Interviewer: The target is Coenzyme PQQ synthesis D from Intrasporangium.

Target sequence: MSEVVVRAVEAVDELVVDGEGVVLLGDASGGRVVRLSPLGLAVRSLTRDGMPLGALGAHLAAEFGVPEDGDLEGAVRAVVDDLAAQGLVEVEPEGGGA

Starting binder: MTLLEQIFNAFAIIEDTFIKKGVELGLVKPSDYDKMILTKDLGRDDYGNPRYKVKVTLEGVSLEKVFSKFSKEELKKFGEEFLEEYRKEKQ

Predicted complex (target, then binder):
Amino acid sequence: MSEVVVRAVEAVDELVVDGEGVVLLGDASGGRVVRLSPLGLAVRSLTRDGMPLGALGAHLAAEFGVPEDGDLEGAVRAVVDDLAAQGLVEVEPEGGGA
Amino acid sequence: MTLLEQIFNAFAIIEDTFIKKGVELGLVKPSDYDKMILTKDLGRDDYGNPRYKVKVTLEGVSLEKVFSKFSKEELKKFGEEFLEEYRKEKQ
Repeated sequence: MSEVVVRAVEAVDELVVDGEGVVLLGDASGGRVVRLSPLGLAVRSLTRDGMPLGALGAHLAAEFGVPEDGDLEGAVRAVVDDLAAQGLVEVEPEGGGA
Repeated sequence: MTLLEQIFNAFAIIEDTFIKKGVELGLVKPSDYDKMILTKDLGRDDYGNPRYKVKVTLEGVSLEKVFSKFSKEELKKFGEEFLEEYRKEKQ
């Protein structure tokens, strides 16, 4: 069973204010600006060089706490899936081919 | 004020409106603010005018709107519109 790796997508530009921000993806003529909550910003920062999903969850729990229902893995996966759908991170299978 | 600062402030108005009213109605928690994703597409229409297309997403629910301009009143209205869409999808 392989564990997926989460990796932040490189931004053209970024503005961070008090732990929140916006990022510019793509080029200026066809790009888009995406808002990052503190949670989204933390995920992108932690995954700049790639991070396994489990390790990411541990870091997020340390900073933001465990969800009330106790389903950390589910909450982390939901956040990652939302960010991936917006093009902010990529999800890679662990142990990709050589 | 830079373009990114203007967009940041616009997003904040949408989010604040949605969360404040959503919490008052018992539809969201204050912590849902941290899960919101907002985007604005850059570009221009066929006549060279700036395109103000904004999309908001929370927990798989999304809404898009094209603005003629970024006014506080229109941004607040969009936050309220998203709250109605969110309520519909979560019922």

Designer: All structures and binding effects here come from computation, not measurement.

Interviewer: The first variant makes E5L and E15Q in the binder's first helix. Glu5 rests on target Leu15, while Glu15 forms a salt bridge with target Arg35 and lies near target Glu20. What happens?

Designer: The modelled interface improves greatly, making this the incumbent. Leu5 keeps the Leu15 contact, and Gln15 hydrogen-bonds to Arg35. Binder Asp34 gains a salt bridge to Arg35 and touches target Pro38. Removing a negative charge near Glu20 may help, though the substitutions are not separated.

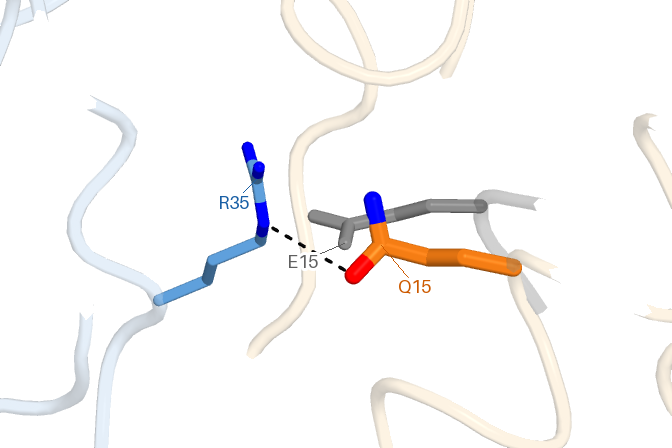
E15Q beside target Arg35, with the old side chain gray, the new one orange and target residues blue. Throughout, dashed lines are the polar contacts of just the one model drawn; the text goes by what most predictions agree on, which may be fewer bonds.

Interviewer: What about Q15A with Y33R, in the second helix? Both old residues contact target Arg35.

Designer: That scores far below the incumbent, with no reliable pose. Alanine cannot supply glutamine's hydrogen bond, and a new arginine could repel Arg35.

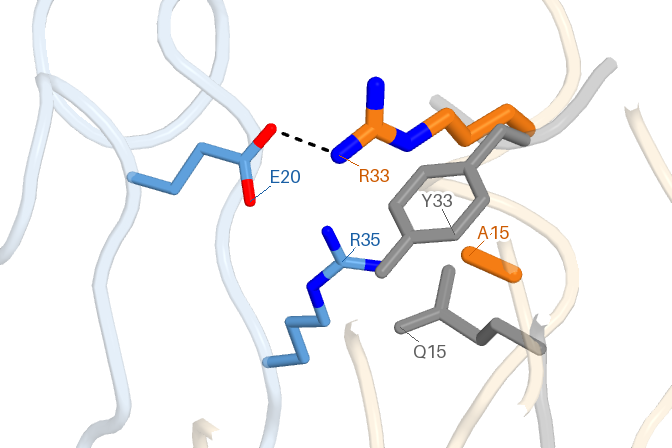
Y33R and Q15A with target Glu20 and Arg35.

Interviewer: Next come L4W and L5M. Leu4 nestles against target Asp13, Glu14, Leu15, Val22 and Val33, while Leu5 touches only Leu15.

Designer: The pair is predicted to be very damaging, and the binder's placement becomes uncertain. Tryptophan may be too bulky for that site, but methionine could share the blame.

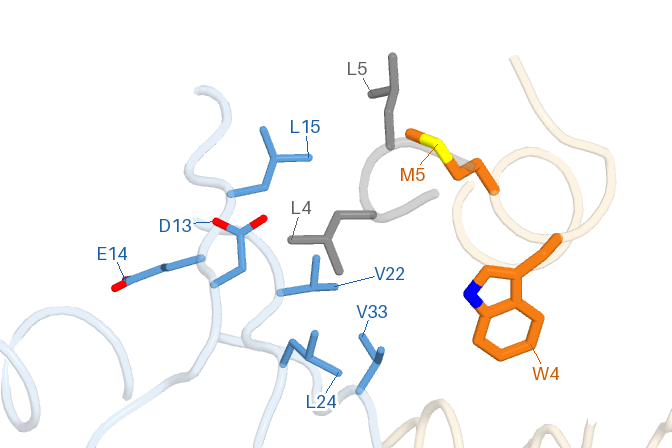
L4W and L5M laid onto the earlier pose, near target Leu15, Val22 and Val33.

Interviewer: And L4I at that same site, with D34N? Asp34 pairs with target Arg35, touches Pro38 and sits near Glu20.

Designer: The modelled interface deteriorates sharply, leaving no trustworthy pose. Isoleucine branches closer to the backbone than leucine, which may spoil the fit, or the lost charge may matter.

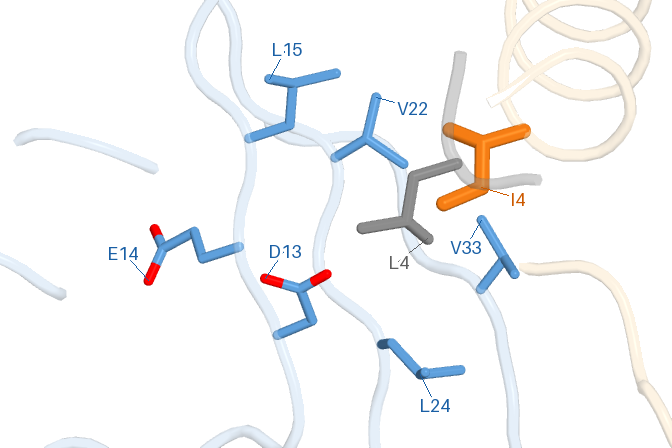
L4I among target residues including Leu15, Val22 and Val33.

Interviewer: What does D34N do alone to that salt bridge with target Arg35?

Designer: It is predicted to be neutral, and the incumbent stays. Asn34 hydrogen-bonds to Arg35 and still touches target Pro38, so the charge seems dispensable. This points to L4I as the problem in the previous variant.

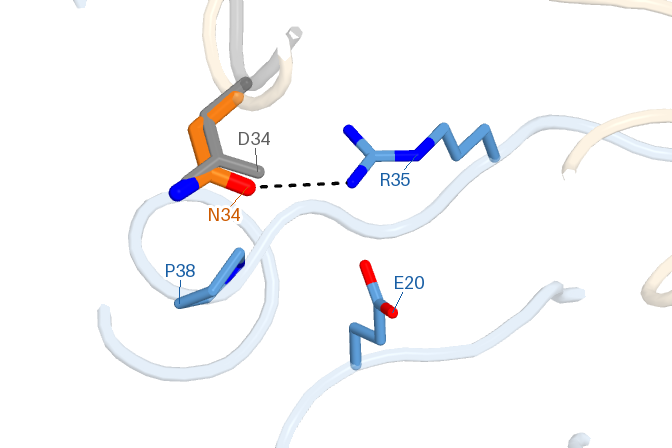
D34N with target Glu20, Arg35 and Pro38.

Interviewer: Now Y33R joins T39F, in the binder's first strand. Tyr33 leans on target Arg35, and Thr39 on target Val34.

Designer: Together they are predicted to be strongly deleterious. Arg33 forms a salt bridge with target Glu20 and a backbone hydrogen bond to Arg35, and Phe39 touches target Arg32 and Val34. However, binder Gln15 loses its hydrogen bond to Arg35, and Asp34 its salt bridge and Pro38 contact. The new contacts apparently cannot compensate.

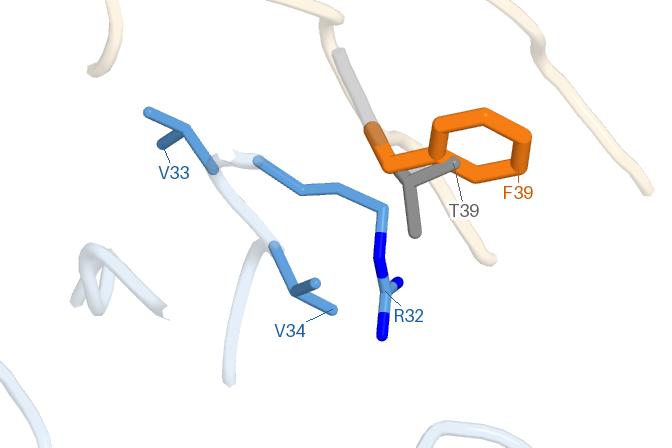
T39F with target Arg32, Val33 and Val34.

Interviewer: How about L38E and D41P? Leu38 lies against target Arg35 and pairs with it backbone to backbone. Asp41 only grazes target Gly31 and Arg32.

Designer: The variant scores far below the incumbent and has no dependable pose. Proline lacks an amide hydrogen and tends to distort strands, while glutamate gives up leucine's nonpolar surface. Either could be responsible.

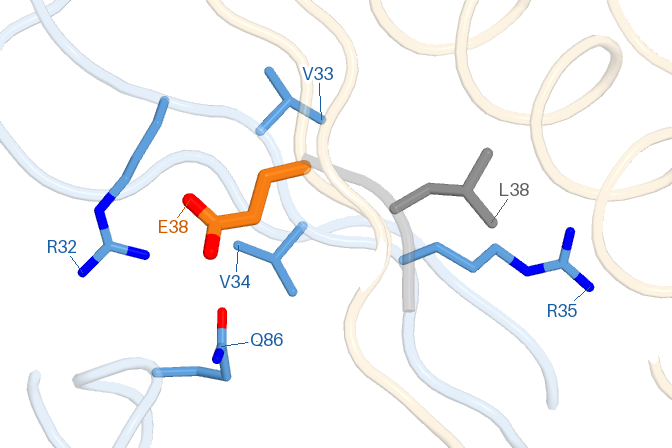
L38E near target residues including Val34, Arg35 and Gln86.

Interviewer: Then L4Y with F11A? Leu4 occupies the site around target Leu15, Val22 and Val33, and Phe11 covers target Val22 and Arg35.

Designer: This is predicted to be very harmful, with no convincing placement. Tyrosine may crowd one site while alanine leaves the other empty.

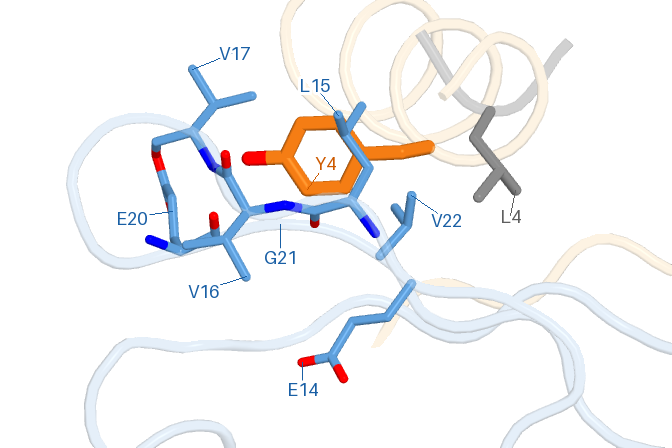
L4Y laid onto the earlier pose, near target Leu15, Val17 and Val22.

Interviewer: Next are T2S and L5E. Thr2, in a loop, has no lasting target contact, and Leu5 touches target Leu15.

Designer: The modelled interface improves, and both carry forward in the new incumbent. Ser2 also lacks a lasting contact, and the restored Glu5 still touches Leu15, so contacts do not explain the gain. With E5L undone, E15Q looks the likelier source of the first improvement.

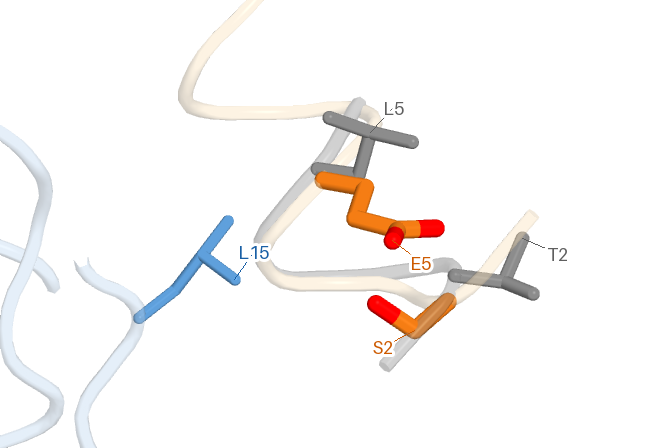
L5E and T2S, with target Leu15.

Interviewer: What of L38I alone, where leucine meets target Arg35 through both backbone and side chain?

Designer: It is predicted to be harmful. Ile38 keeps both interactions, so the cause is unclear, though the different branching may fit less well.

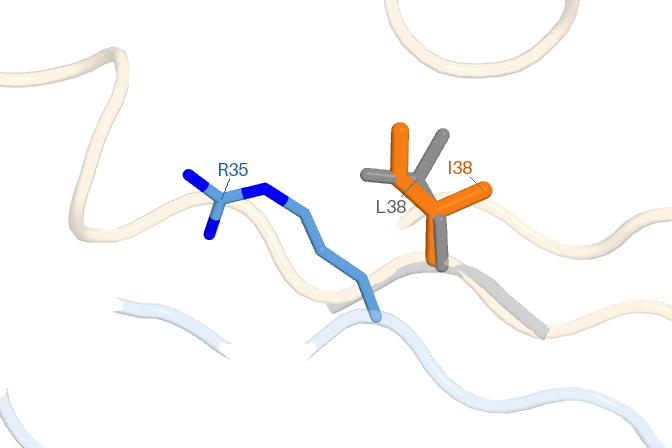
L38I beside target Arg35.

Interviewer: And M36R with L42I? Met36, in a loop, makes a backbone hydrogen bond to target Arg35. Leu42 touches target Gly31 and pairs with its backbone.

Designer: The modelled interface deteriorates severely, and no pose is credible. A positive charge near Arg35 or altered packing at the strand's end might account for it.

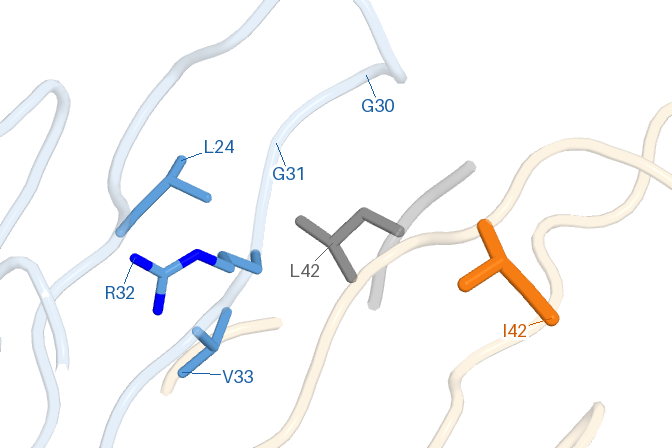
L42I laid onto the earlier pose, near target Leu24, Gly31 and Val33.

Interviewer: F11R replaces the ring lying on target Val22 and Arg35. How does it fare?

Designer: It is predicted to be highly damaging, with the binder's position unresolved. Arginine probably suits neither the nonpolar valine nor the positive Arg35.

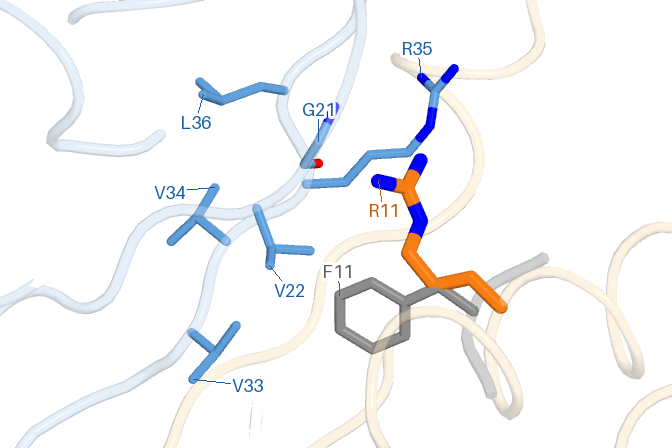
F11R laid onto the earlier pose, near target Val22, Val33 and Arg35.

Interviewer: Y33F removes the hydroxyl from the tyrosine resting on target Arg35. What follows?

Designer: It scores far below the incumbent. Phe33 only brushes target Glu20 and Arg35, and binder Asp34 loses its contacts with Arg35 and Pro38. The hydroxyl, which hydrogen-bonds to Glu20 in the starting design, may help seat this helix, although the incumbent does not show that bond.

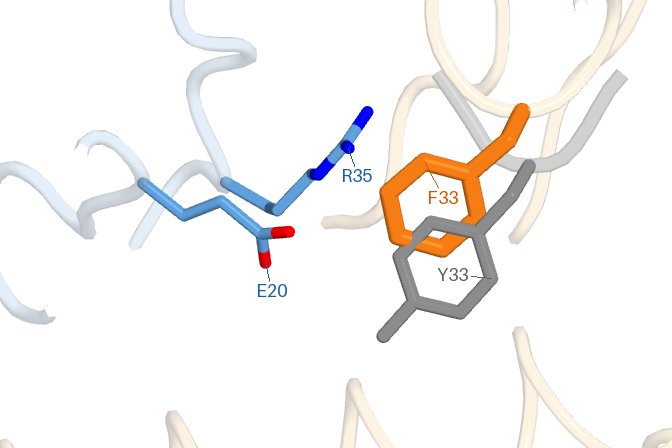
Y33F with target Glu20 and Arg35.

Interviewer: Suppose Y33S is combined with L38I, changing both of those contacts with target Arg35?

Designer: That is predicted to be deleterious. Ser33 makes a backbone hydrogen bond to Arg35, Ile38 retains leucine's contacts, and binder Phe11 reaches target Val33. But Gln15 stops packing against Arg35, and Asp34 loses its salt bridge. L38I is already unfavorable alone, so serine's share is uncertain.

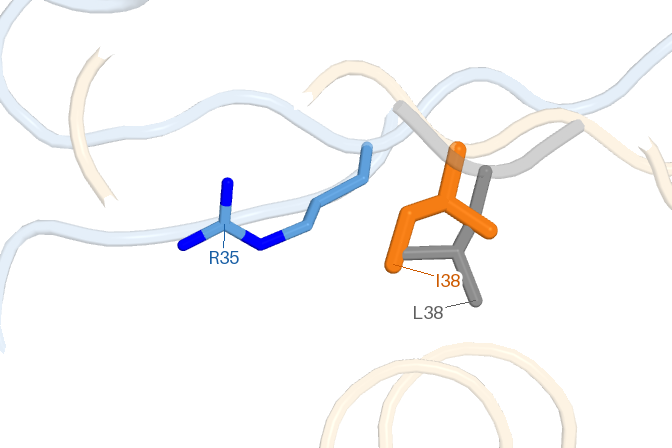
L38I, from the variant with Y33S, beside target Arg35.

Interviewer: Now F8L and F11H. Phe8 spreads across target Leu15, Val17, Glu20, Gly21 and Val22, and Phe11 spans target Val22 and Arg35.

Designer: The modelled interface deteriorates greatly, with no settled pose. Leucine is smaller and histidine more polar, so the pair probably covers this largely nonpolar patch poorly.

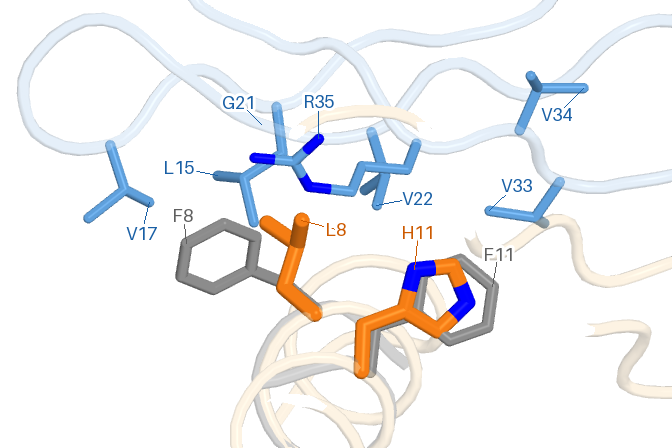
F8L and F11H laid onto the earlier pose, near target Leu15, Val17, Val22 and Arg35.

Interviewer: What about F11M alone, over the same target Val22 and Arg35?

Designer: It too is predicted to be very harmful, and the placement is unreliable. Methionine is nonpolar but flexible, which suggests the site needs phenylalanine's broad, flat ring as well as its hydrophobicity.

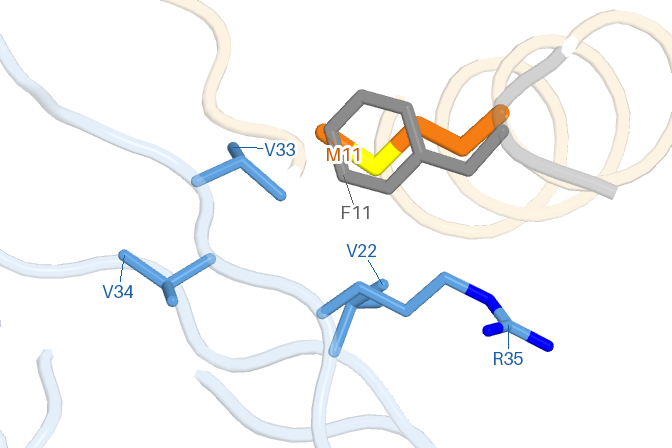
F11M with target Val22, Val33, Val34 and Arg35.

Interviewer: Next, Y33F comes with L42F. Tyr33 contacts target Arg35, and Leu42 holds target Gly31.

Designer: This scores below the incumbent, and the pose shifts. Phe42 has no stable target contact. Phe33 and binder Met36 make backbone hydrogen bonds to Arg35, but Gln15 loses its packing there and Asp34 its salt bridge, while binder Asp32 approaches the like-charged target Glu20. Losing the hold at the strand's end may contribute.

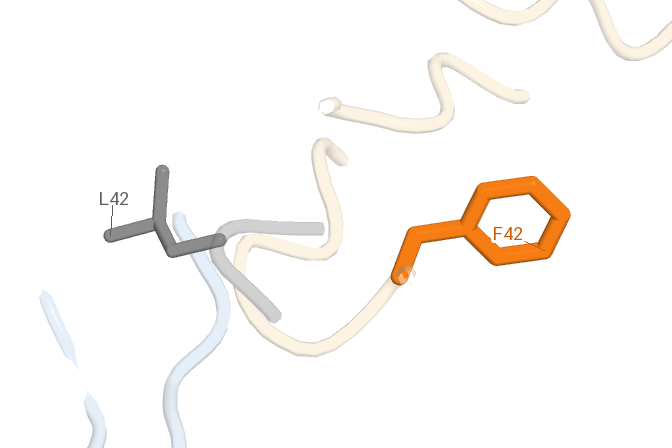
L42F, with the old binder laid onto the new pose and no target residue close enough to draw.

Interviewer: And L4F with K40I? Leu4 contacts target Asp13, Glu14, Leu15, Val22 and Val33, and Lys40 pairs with the backbone of that Val33.

Designer: The combination is predicted to be damaging. Phe4 keeps those contacts and adds target Val23 and Leu24, Ile40 keeps the backbone bond, and binder Asp34 reaches target Ser37. Yet binder Glu5 leaves Leu15, and Met36 loses its bond to target Arg35. The larger ring may nudge the helix, though K40I could also contribute.

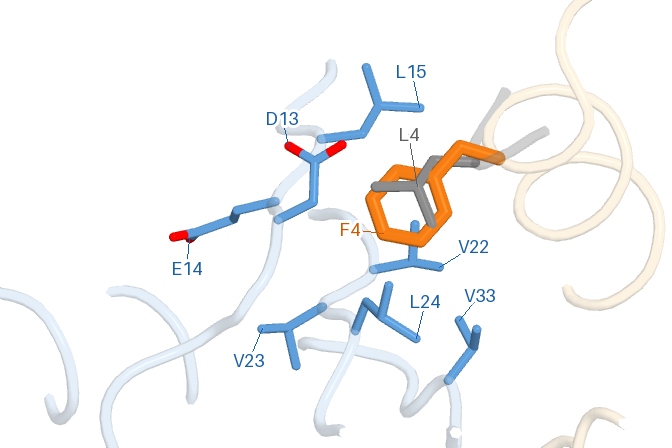
L4F among target residues including Leu15, Val22, Val23, Leu24 and Val33.

Interviewer: What does K40A do, given lysine's backbone bond to target Val33?

Designer: It is predicted to be beneficial and becomes the incumbent. Ala40 keeps that bond. Binder Thr39 now touches target Arg32, Asp41 forms a salt bridge with it, and Asp34 reaches target Ser37, although Met36 loses its bond to target Arg35. Removing a long, positive side chain may let the strand settle closer to Arg32.

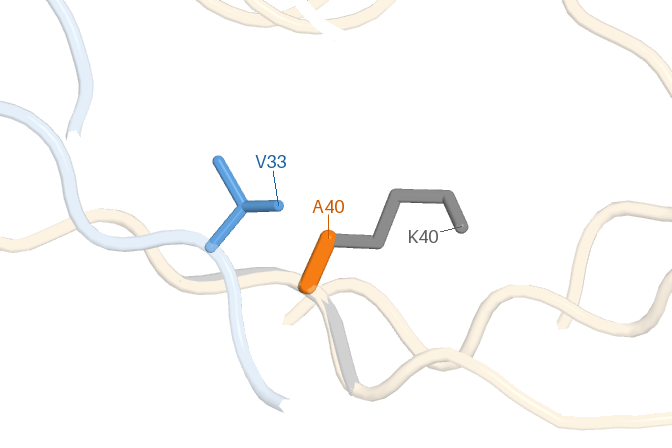
K40A beside target Val33.

Interviewer: Which design comes out best overall?

Designer: That one, carrying T2S, E15Q and K40A. It scores far above the start, with a confidently predicted interface.

Final binder: MSLLEQIFNAFAIIQDTFIKKGVELGLVKPSDYDKMILTADLGRDDYGNPRYKVKVTLEGVSLEKVFSKFSKEELKKFGEEFLEEYRKEKQ

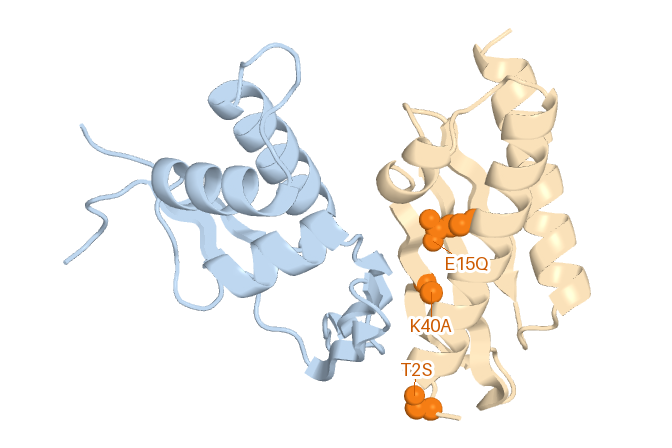
The final complex, with the target pale blue, the binder pale orange and side chains differing from the start as orange spheres.

Interviewer: So what does this target want from a binder?

Designer: The predictions favor a nonpolar helix face over target Leu15, Val17, Val22 and Val33, supplied by binder Leu4, Ile7, Phe8 and Phe11. Leucine's shape seems to suit position 4, and phenylalanine's ring position 11. Phe8 makes broad contact but is never changed alone.

They also favor a strand whose positions 38, 40 and 42 pair with the backbones of target Arg35, Val33 and Gly31. The best model has leucines at 38 and 42, a small alanine at 40, and Asp41 facing target Arg32. Around Arg35, the preferred binder residues are neutral, polar glutamine at 15, tyrosine at 33, and aspartate or asparagine at 34.

The predictions argue against isoleucine at 4 or 38 and against replacing Phe11 or Tyr33. Less firmly, they discourage bulky rings at 4 or 42, proline in the strand and new arginines near Arg35.